Researcher: The target is flavin reductase from a Microbacteriaceae bacterium, possibly just one domain of it.

Target sequence: MEHITDTTEALKAAFRRHASGVCLITMNDPEGNPVGFTATSVTSLGSDPALASFNVARGASSWPALAVAEYVSIQMLNESSLPLAIRMSQDHTQRFTPKDWFREEKTNLPIFEKINAALICKVIARYEVEKNAVVVVEILEGLFAEELPSLLYHQRGYVVPGDRIS

Starting minibinder sequence: DDDYDDFFDDDDYDSNQLKSLIYWLDNNDDVDEDDLIDIFSFLRSYYNKILSDPDGRKDPEAWRLFFEAADKVLDAADAYLRRELRRQ

This is the structural model for those sequences.
Amino acid sequence: MEHITDTTEALKAAFRRHASGVCLITMNDPEGNPVGFTATSVTSLGSDPALASFNVARGASSWPALAVAEYVSIQMLNESSLPLAIRMSQDHTQRFTPKDWFREEKTNLPIFEKINAALICKVIARYEVEKNAVVVVEILEGLFAEELPSLLYHQRGYVVPGDRIS
Amino acid sequence: DDDYDDFFDDDDYDSNQLKSLIYWLDNNDDVDEDDLIDIFSFLRSYYNKILSDPDGRKDPEAWRLFFEAADKVLDAADAYLRRELRRQ
């Protein structure tokens, strides 16, 4: 078994081997402009109350909006979402230029069309750690579309699930 | 760039995304206008990155990926335009 003692390299090498679901996080800035990004750190935190969490760099373009947002959405991506996932990981000034999204009625959150599900969430905590943060949210509502195979990120590339083992 | 939460090694990120797009285009027959806009924008960005980097301009693999992706994009765009003309 190979040993890697450089902690940054060990982190990167290990997480390349870890498959992750690809999601979008969306919100509005204080002026009501849409903000969002592609995320692979979304996880369920508990079911009573219904909680989830995700990570963000505090130097990211989305952080000023996220730091004060009351509501965010978490959107589960699928195989049809690849161009969208790429756009939402790139130049933040171009992320919402296409008209492939709408505003959710109660919270005004941006919701994209090519997704499996969207969770409408209230931010309940932000835990700042060094140059990053963990954001904890409470689920208020879910919107569900016709499901397609999930979009995953693995070995520095986007993939979809293979055959079921069982 | 600046916004996704835990992607590490971004030295090869653009080329890996291009490989994913090539596969995606090979497996999707019904690429729509919104997808084409996104894909053209990304392909343009990748092309400009190759041209702006003297080492990238001499990299045969970077150019091979670009031309393979461009070929797939042209086919998808042609198919889209033919569908739009039939609708009219």
């Amino acid at each position: 078994m190979e040993h890697i003692t450089d902690t940054t390299e060990a982190l990167k090498a290990a997480f390349r081997r870890h498959a992750s679901g690809v999601c979008l996080i969306t919100m509005n800035d204080p002026e009501g402009n849409p903000v969002g990004f592609t995320a692979t750190s979304v996880t369920s935190l508990g079911s009573d109350p219904a909680l989830a969490s995700f990570n963000v760099a505090r130097g990211a373009s989305s952080w000023p909006a996220l730091a004060v947002a009351e509501y965010v959405s978490i959107q589960m991506l699928n195989e049809s979402s690849l161009p969208l996932a790429i756009r939402m990981s790139q130049d933040h000034t171009q992320r919402f230029t296409p008209k492939d999204w709408f505003r959710e009625e109660k919270t005004n959150l941006p919701i994209f069309e090519k997704i499996n599900a969207a969770l409408i969430c209230k931010v309940i905590a932000r835990y700042e750690v060094e140059k990053n943060a963990v954001v904890v949210v409470e689920i208020l509502e879910g919107l569900f579309a016709e499901e397609l195979p999930s979009l995953l990120y693995h070995q520095r590339g986007y993939v979809v699930p293979g055959d079921r083992i069982s | 760039d600046d916004d996704y939460d835990d992607f590490f090694d971004d030295d090869d990120y653009d080329s890996n995304q291009l490989k994913s797009l090539i596969y995606w285009l090979d497996n999707n027959d019904d690429v729509d206008e919104d997808d084409l806009i996104d894909i053209f924008s990304f392909l343009r960005s990748y092309y400009n990155k190759i041209l702006s980097d003297p080492d990238g301009r001499k990299d045969p693999e970077a150019w091979r990926l670009f031309f393979e992706a461009a070929d797939k994009v042209l086919d998808a765009a042609d198919a889209y335009l033919r569908r739009e003309l039939r609708r009219q």

Modeller: Every structure here, and every verdict on whether binding rises, falls or holds, is computed rather than measured.

Researcher: Is D5E in the binder likely to strengthen binding?

Modeller: No, it's predicted to be neutral. In the binder's N-terminal loop, D5 rests against the target's A39 and hydrogen-bonds to S41. Glutamate keeps the charge but is a carbon longer, and lies against the target's F37 instead. Elsewhere, binder N16 loses hold of target R156, and binder W24 of target S80, at no evident cost. The starting design remains the template.

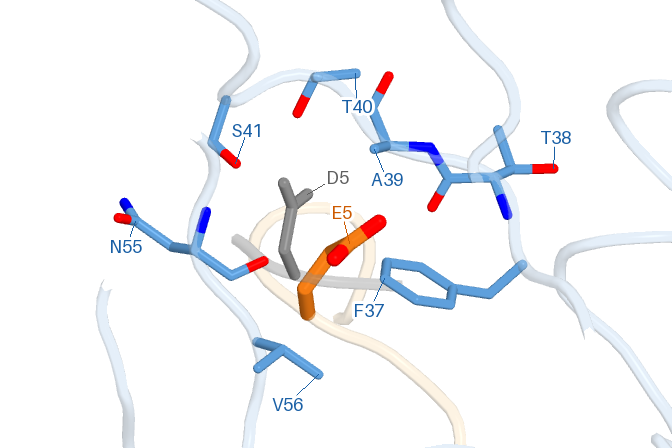
D5E near the target's F37, A39 and S41, with the old side chain gray, the new one orange and target residues blue. Throughout, dashed lines are the polar contacts of just the one model drawn; some don't hold up in repeat predictions, and the text doesn't count them.

Researcher: Is binding to the target preserved in the D2K variant?

Modeller: Yes, essentially preserved in the prediction. D2, in the same loop, only grazes the target's A60 and S61, and lysine finds no lasting partner. Binder Y4 and D5 also lose contacts, which suggests this end of the loop contributes little. We keep D2.

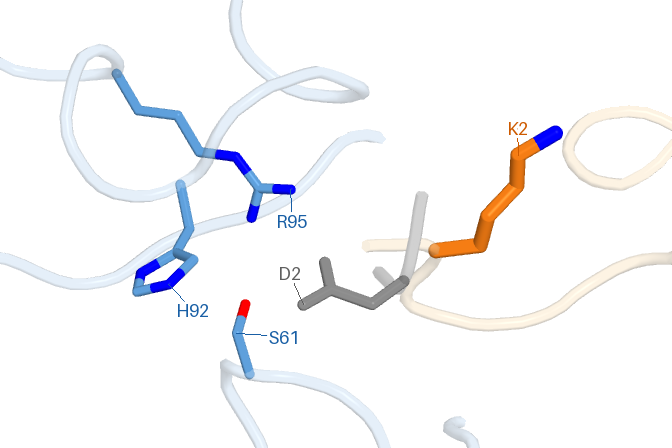
D2K with the target's S61, H92 and R95.

Researcher: I'm thinking about Q17T for the binder. Worth it?

Modeller: Probably, yes. A gain in binding is predicted. Q17, on the binder's first helix, lies against the target's I86 and Y158 and hydrogen-bonds to Q90. Threonine keeps only the I86 contact, and binder D5 slips off target A39. A short side chain with a methyl group may suit that isoleucine better than a long, flexible amide, though the contacts alone don't explain the gain. This variant becomes the template.

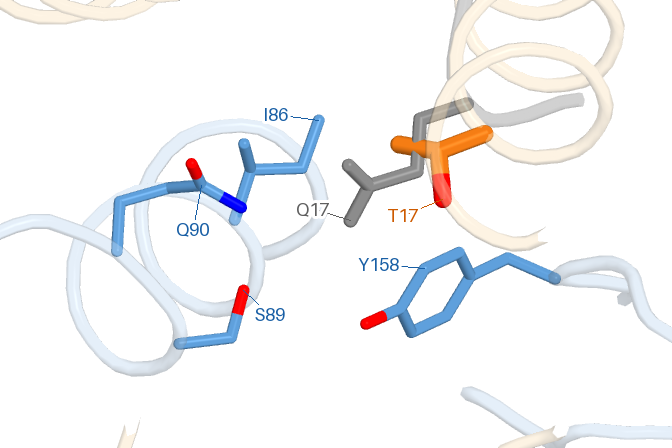
Q17T beside the target's I86, Q90 and Y158.

Researcher: Would swapping the template for the N27R variant improve our hit?

Modeller: No, it's predicted to be a lateral change. Position 27 is on the first helix, and neither asparagine nor arginine keeps in touch with the target, so the added charge presumably meets only solvent. N27 stays.

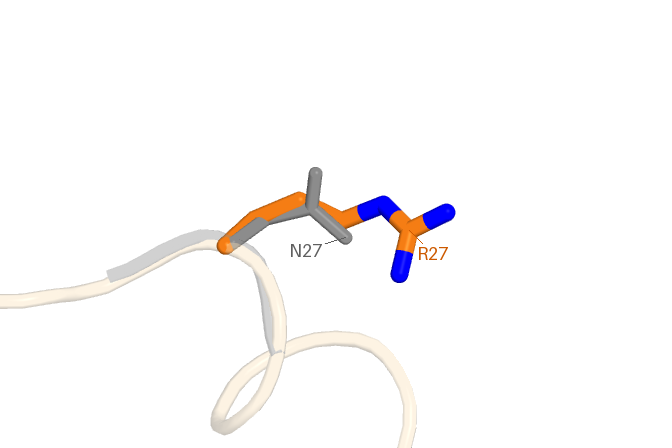
N27R, with no target residue close enough to be drawn.

Researcher: Is D5P likely to strengthen binding?

Modeller: No, the prediction is that it weakens it. In this template D5 just brushes the target's N55, and proline just brushes T40 and S41. But the binder shifts: its D12 loses a salt bridge to target R156, and its Y13 leaves target S89 and Y153. Since glutamate is tolerated here, I suspect proline's constrained backbone reshapes the loop and disturbs the helix that follows. The template stands.

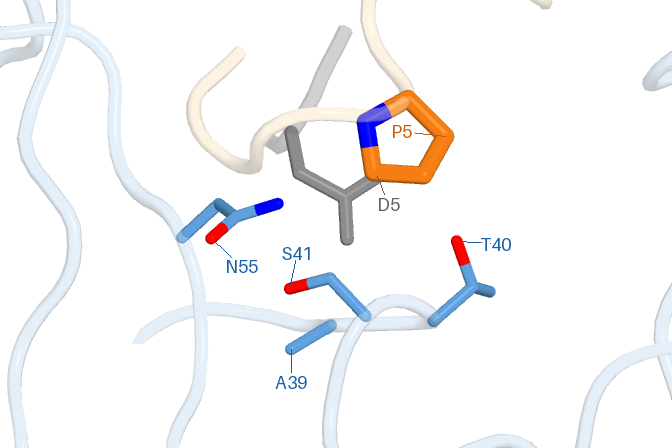
D5P near the target's T40, S41 and N55.

Researcher: Is binding preserved with D3N, N28Y and D34S together?

Modeller: Preserved and improved, according to the prediction. D3 hydrogen-bonds to the target's S61 and forms a salt bridge with R95, whereas neutral asparagine only skims that area. In the loop between the first two helices, N28 has no lasting contact, and the longer tyrosine just reaches target E79. On the second helix, D34 lightly touches target D100, and serine lightly touches both D100 and K114.

Removing an acid beside an acid could help, as could tyrosine's reach, but no substitution can be credited alone. All three enter the template.

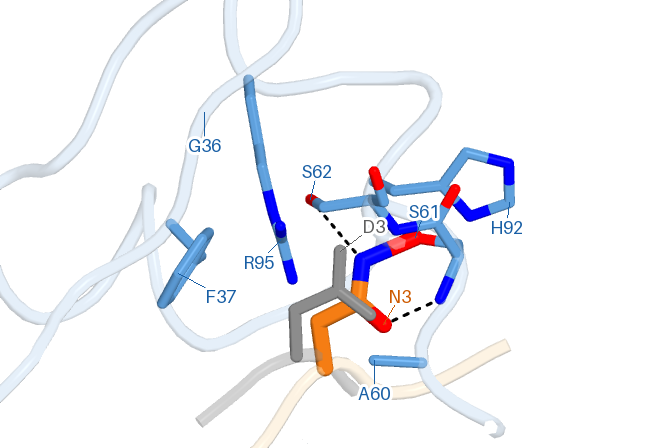
D3N with the target's A60, S61, H92 and R95.

Researcher: What about F8Y? Is it worth making?

Modeller: Not for binding; no change is expected. F8, in the N-terminal loop, sits against the target's T40 and Y153. Tyrosine, with its added hydroxyl, gives up both and only grazes target K12, while binder D2 settles against target S61. The flexible loop may simply have several comparable arrangements. We keep F8.

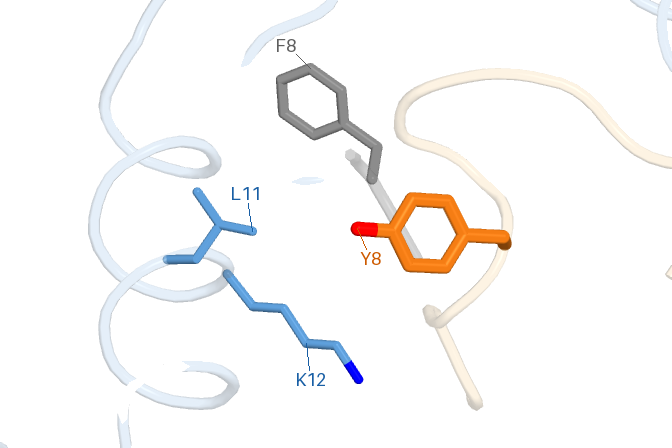
F8Y near the target's L11 and K12, with the old binder laid onto the new pose.

Researcher: Would the Y13N variant improve on the template?

Modeller: No, the predicted move is sideways. Y13, early in the first helix, hydrogen-bonds to the target's S89 and Y158 and leans on the rings of Y153 and Y158. Asparagine replaces all that with a hydrogen bond to Y153, and binder F8 leaves target T40. The ring therefore seems dispensable, at least when a polar group takes its place. Y13 stays.

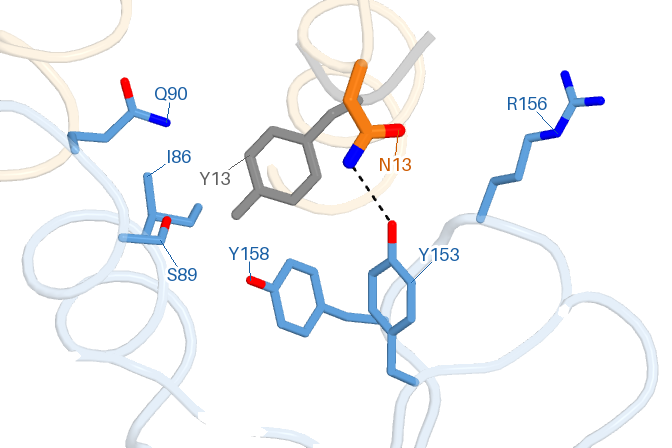
Y13N among the target's S89, Y153 and Y158.

Researcher: Is S34R likely to strengthen binding?

Modeller: No, probably neutral. Where serine hardly reaches the target's D100 and K114, arginine lies against D100 and forms a salt bridge with E113. Binder D2 also pairs with target R95, but binder F8 loses target T40 and Y153. The gains and losses may cancel, and exposed salt bridges often add little because water competes for the charges. We keep S34.

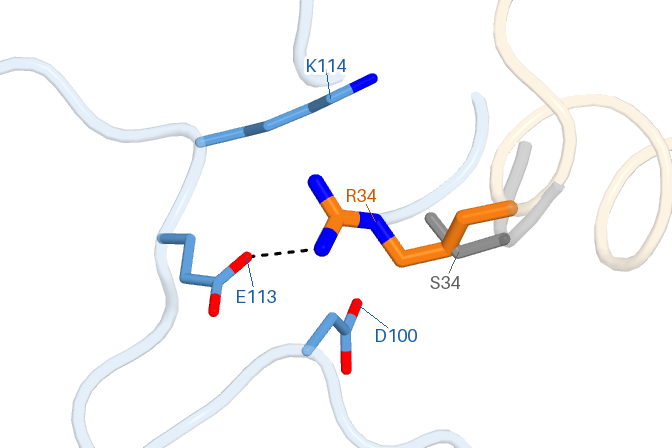
S34R with the target's D100, E113 and K114.

Researcher: Is binding preserved in a variant with Y13F, L21A and F42M?

Modeller: No, it's predicted to be greatly reduced. Without its hydroxyl, residue 13 loses its hydrogen bonds, leaves the target's tyrosines and only brushes Q90. On the first helix, L21 rests against target L82, which alanine can hardly reach. On the second, F42 covers target I86 and Q90, while methionine keeps only I86. Thinner hydrophobic packing is a plausible cause, but the blame can't be divided among them. None is kept.

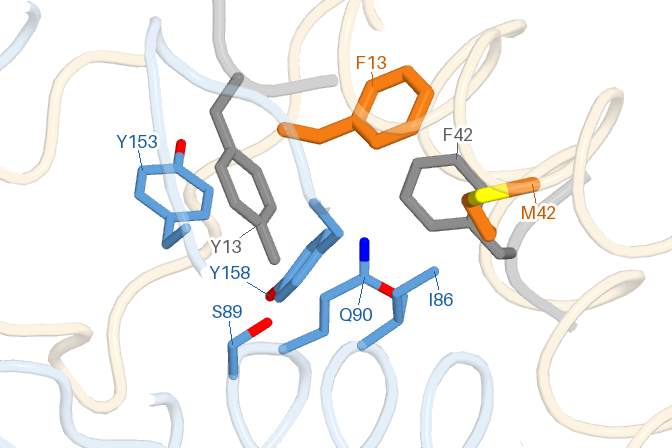
Y13F and F42M with the target's I86, S89, Q90, Y153 and Y158.

Researcher: I'm considering F42R on its own. Worth it?

Modeller: Probably not; binding is predicted to fall sharply. Phenylalanine offers the target's I86 and Q90 a flat, nonpolar face. With arginine, the binder can't be placed reliably, so I can't describe new contacts. A charge may be poorly tolerated against that isoleucine. The template keeps F42.

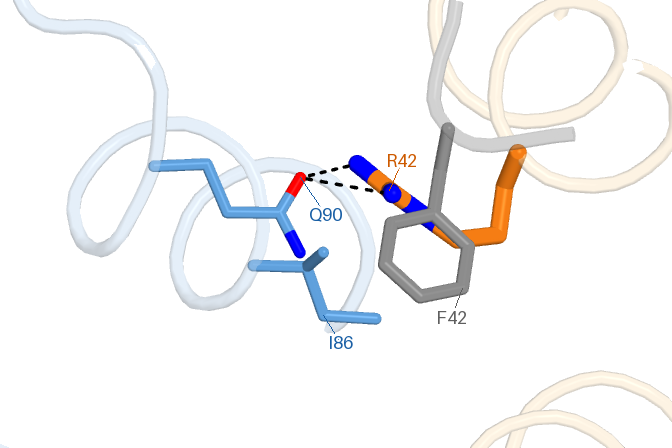
F42R with the target's I86 and Q90.

Researcher: Would combining N3S, F8N and S20I improve our hit?

Modeller: No, a large setback is predicted. N3 skims the target around A60 and R95, and serine only grazes A57. F8's packing against target T40 and Y153 disappears with asparagine. S20, on the first helix, touches target Y158 and hydrogen-bonds to its backbone. Isoleucine can't make that side-chain bond, and lies against L82, G157 and Y158.

The binder also shifts, and its N16 comes off target R156. Extra bulk at position 20 might push the helix aside, but this variant doesn't isolate that. The template is unchanged.

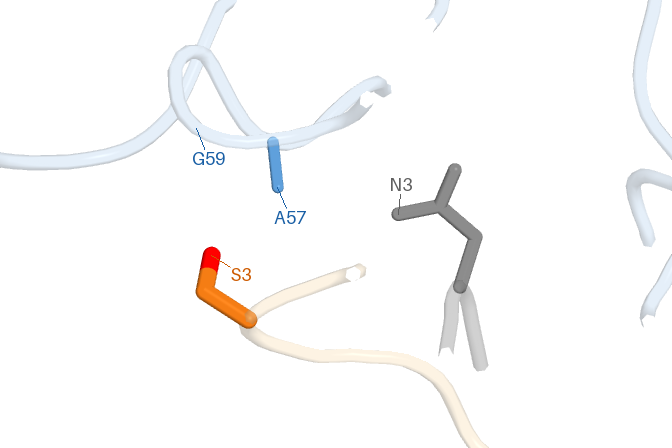
N3S near the target's A57 and G59, with the old binder laid onto the new pose.

Researcher: Is F42N likely to strengthen binding?

Modeller: No, it probably weakens it severely. Asparagine hydrogen-bonds to the target's Q90 but abandons the ring's packing against I86. The first helix suffers too, with binder N16 losing its packing on target R156 and binder S20 losing target Y158. A small polar group apparently can't replace the nonpolar cover. F42 stays.

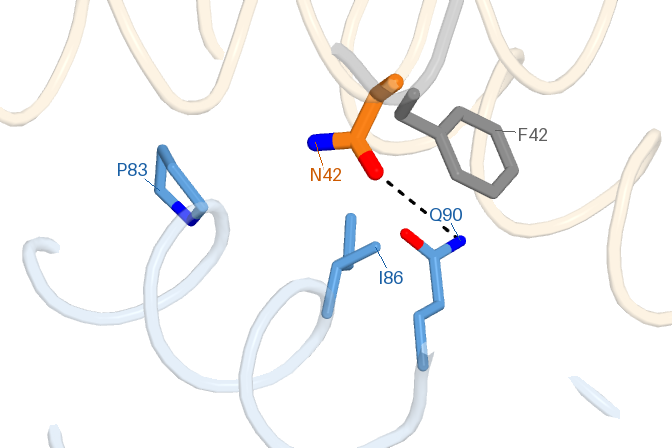
F42N beside the target's P83, I86 and Q90.

Researcher: Is binding preserved in the F42W variant?

Modeller: No, a large drop is predicted. Tryptophan lies against the target's I86 and Q90, just as phenylalanine does, but the binder moves, perhaps to make room for the larger ring. Taken with the other substitutions here, that suggests the site needs phenylalanine's size and shape as well as its nonpolar character. We leave the template alone.

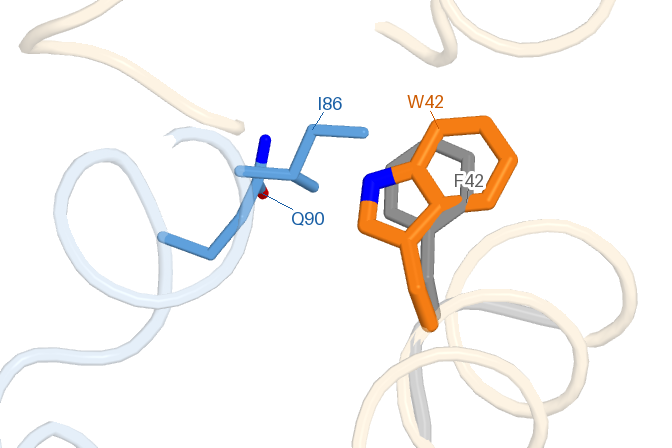
F42W against the target's I86 and Q90.

Researcher: And D38A, is that worth making?

Modeller: Probably, yes. Binding is predicted to improve. D38, on the second helix, rests against the target's P83 and R87 and forms a salt bridge with R87, but it also sits near the negative D100. Alanine keeps the packing and gives up both the bridge and the repulsion. Binder I37 now meets target P98, and binder D10 gains salt bridges to target R16 and R156.

My inference is that the acid cost more than its bridge earned, and that a small, helix-favoring side chain seats better. This variant becomes the template.

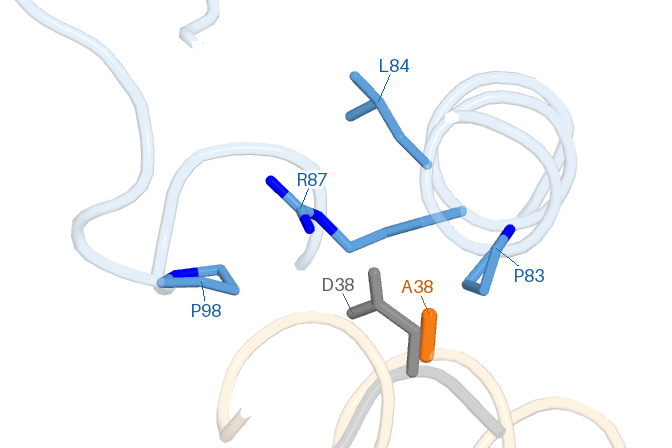
D38A with the target's P83, R87 and P98.

Researcher: Would swapping the template for the D5S variant be an improvement?

Modeller: No, it's expected to bind about the same. D5 now hydrogen-bonds to the target's T40, and serine holds on to nothing. Binder D10 loses its bridge to target R16, and binder W24 its contact with target S80. As with glutamate, the aspartate's own contacts seem expendable. D5 stays.

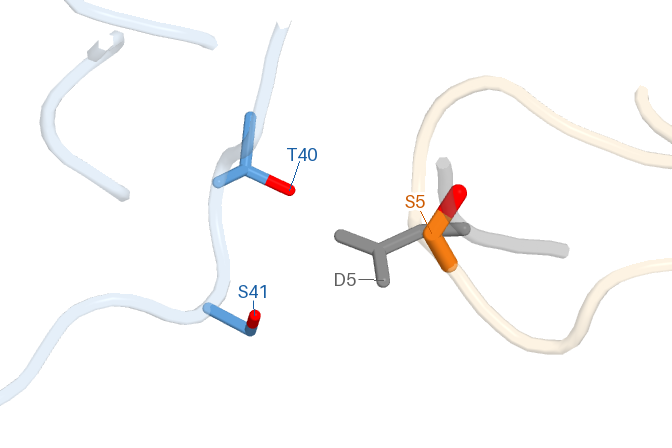
D5S near the target's T40 and S41.

Researcher: So which design is best overall?

Modeller: The one carrying D3N, Q17T, N28Y, D34S and D38A. It's predicted to bind far better than the start, and its interface is modelled with confidence.

Final sequence: DDNYDDFFDDDDYDSNTLKSLIYWLDNYDDVDESDLIAIFSFLRSYYNKILSDPDGRKDPEAWRLFFEAADKVLDAADAYLRRELRRQ

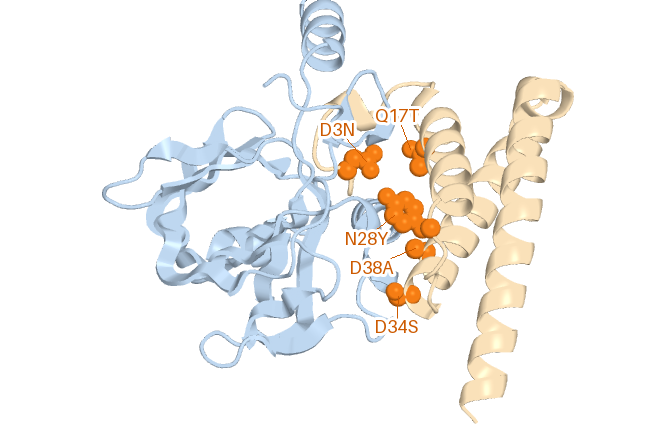
The whole final complex, with the target pale blue, the binder pale orange and the side chains that differ from the start as orange spheres.

Researcher: What does this target want from a binder?

Modeller: The predictions favor close, mostly nonpolar packing over the target's helical L82, P83 and I86. Phenylalanine at binder position 42 has the clearest support, with compact side chains such as threonine at 17 and alanine at 38. Binder L21, W24 and I39 complete that patch, though none is tested alone.

Around it, the best model has binder Y13 and S20 against target Y158, and N16 bonded to the backbone of target R156. The binder's acids meet positive charges: D10 and D12 at target R156, and D32 and D35 at target K114. Near target D100, the favored design has neutral residues at 34 and 38. Its Y28 hydrogen-bonds to target E79, though that residue's own contribution is unknown.

The predictions argue against proline at 5, an acid at 38, and charged, small polar or larger side chains at 42. They also discourage both rejected triple combinations, and show no gain from the single substitutions tried at 2, 8, 13, 27 and 34. Fit appears to matter more here than extra hydrogen bonds or salt bridges.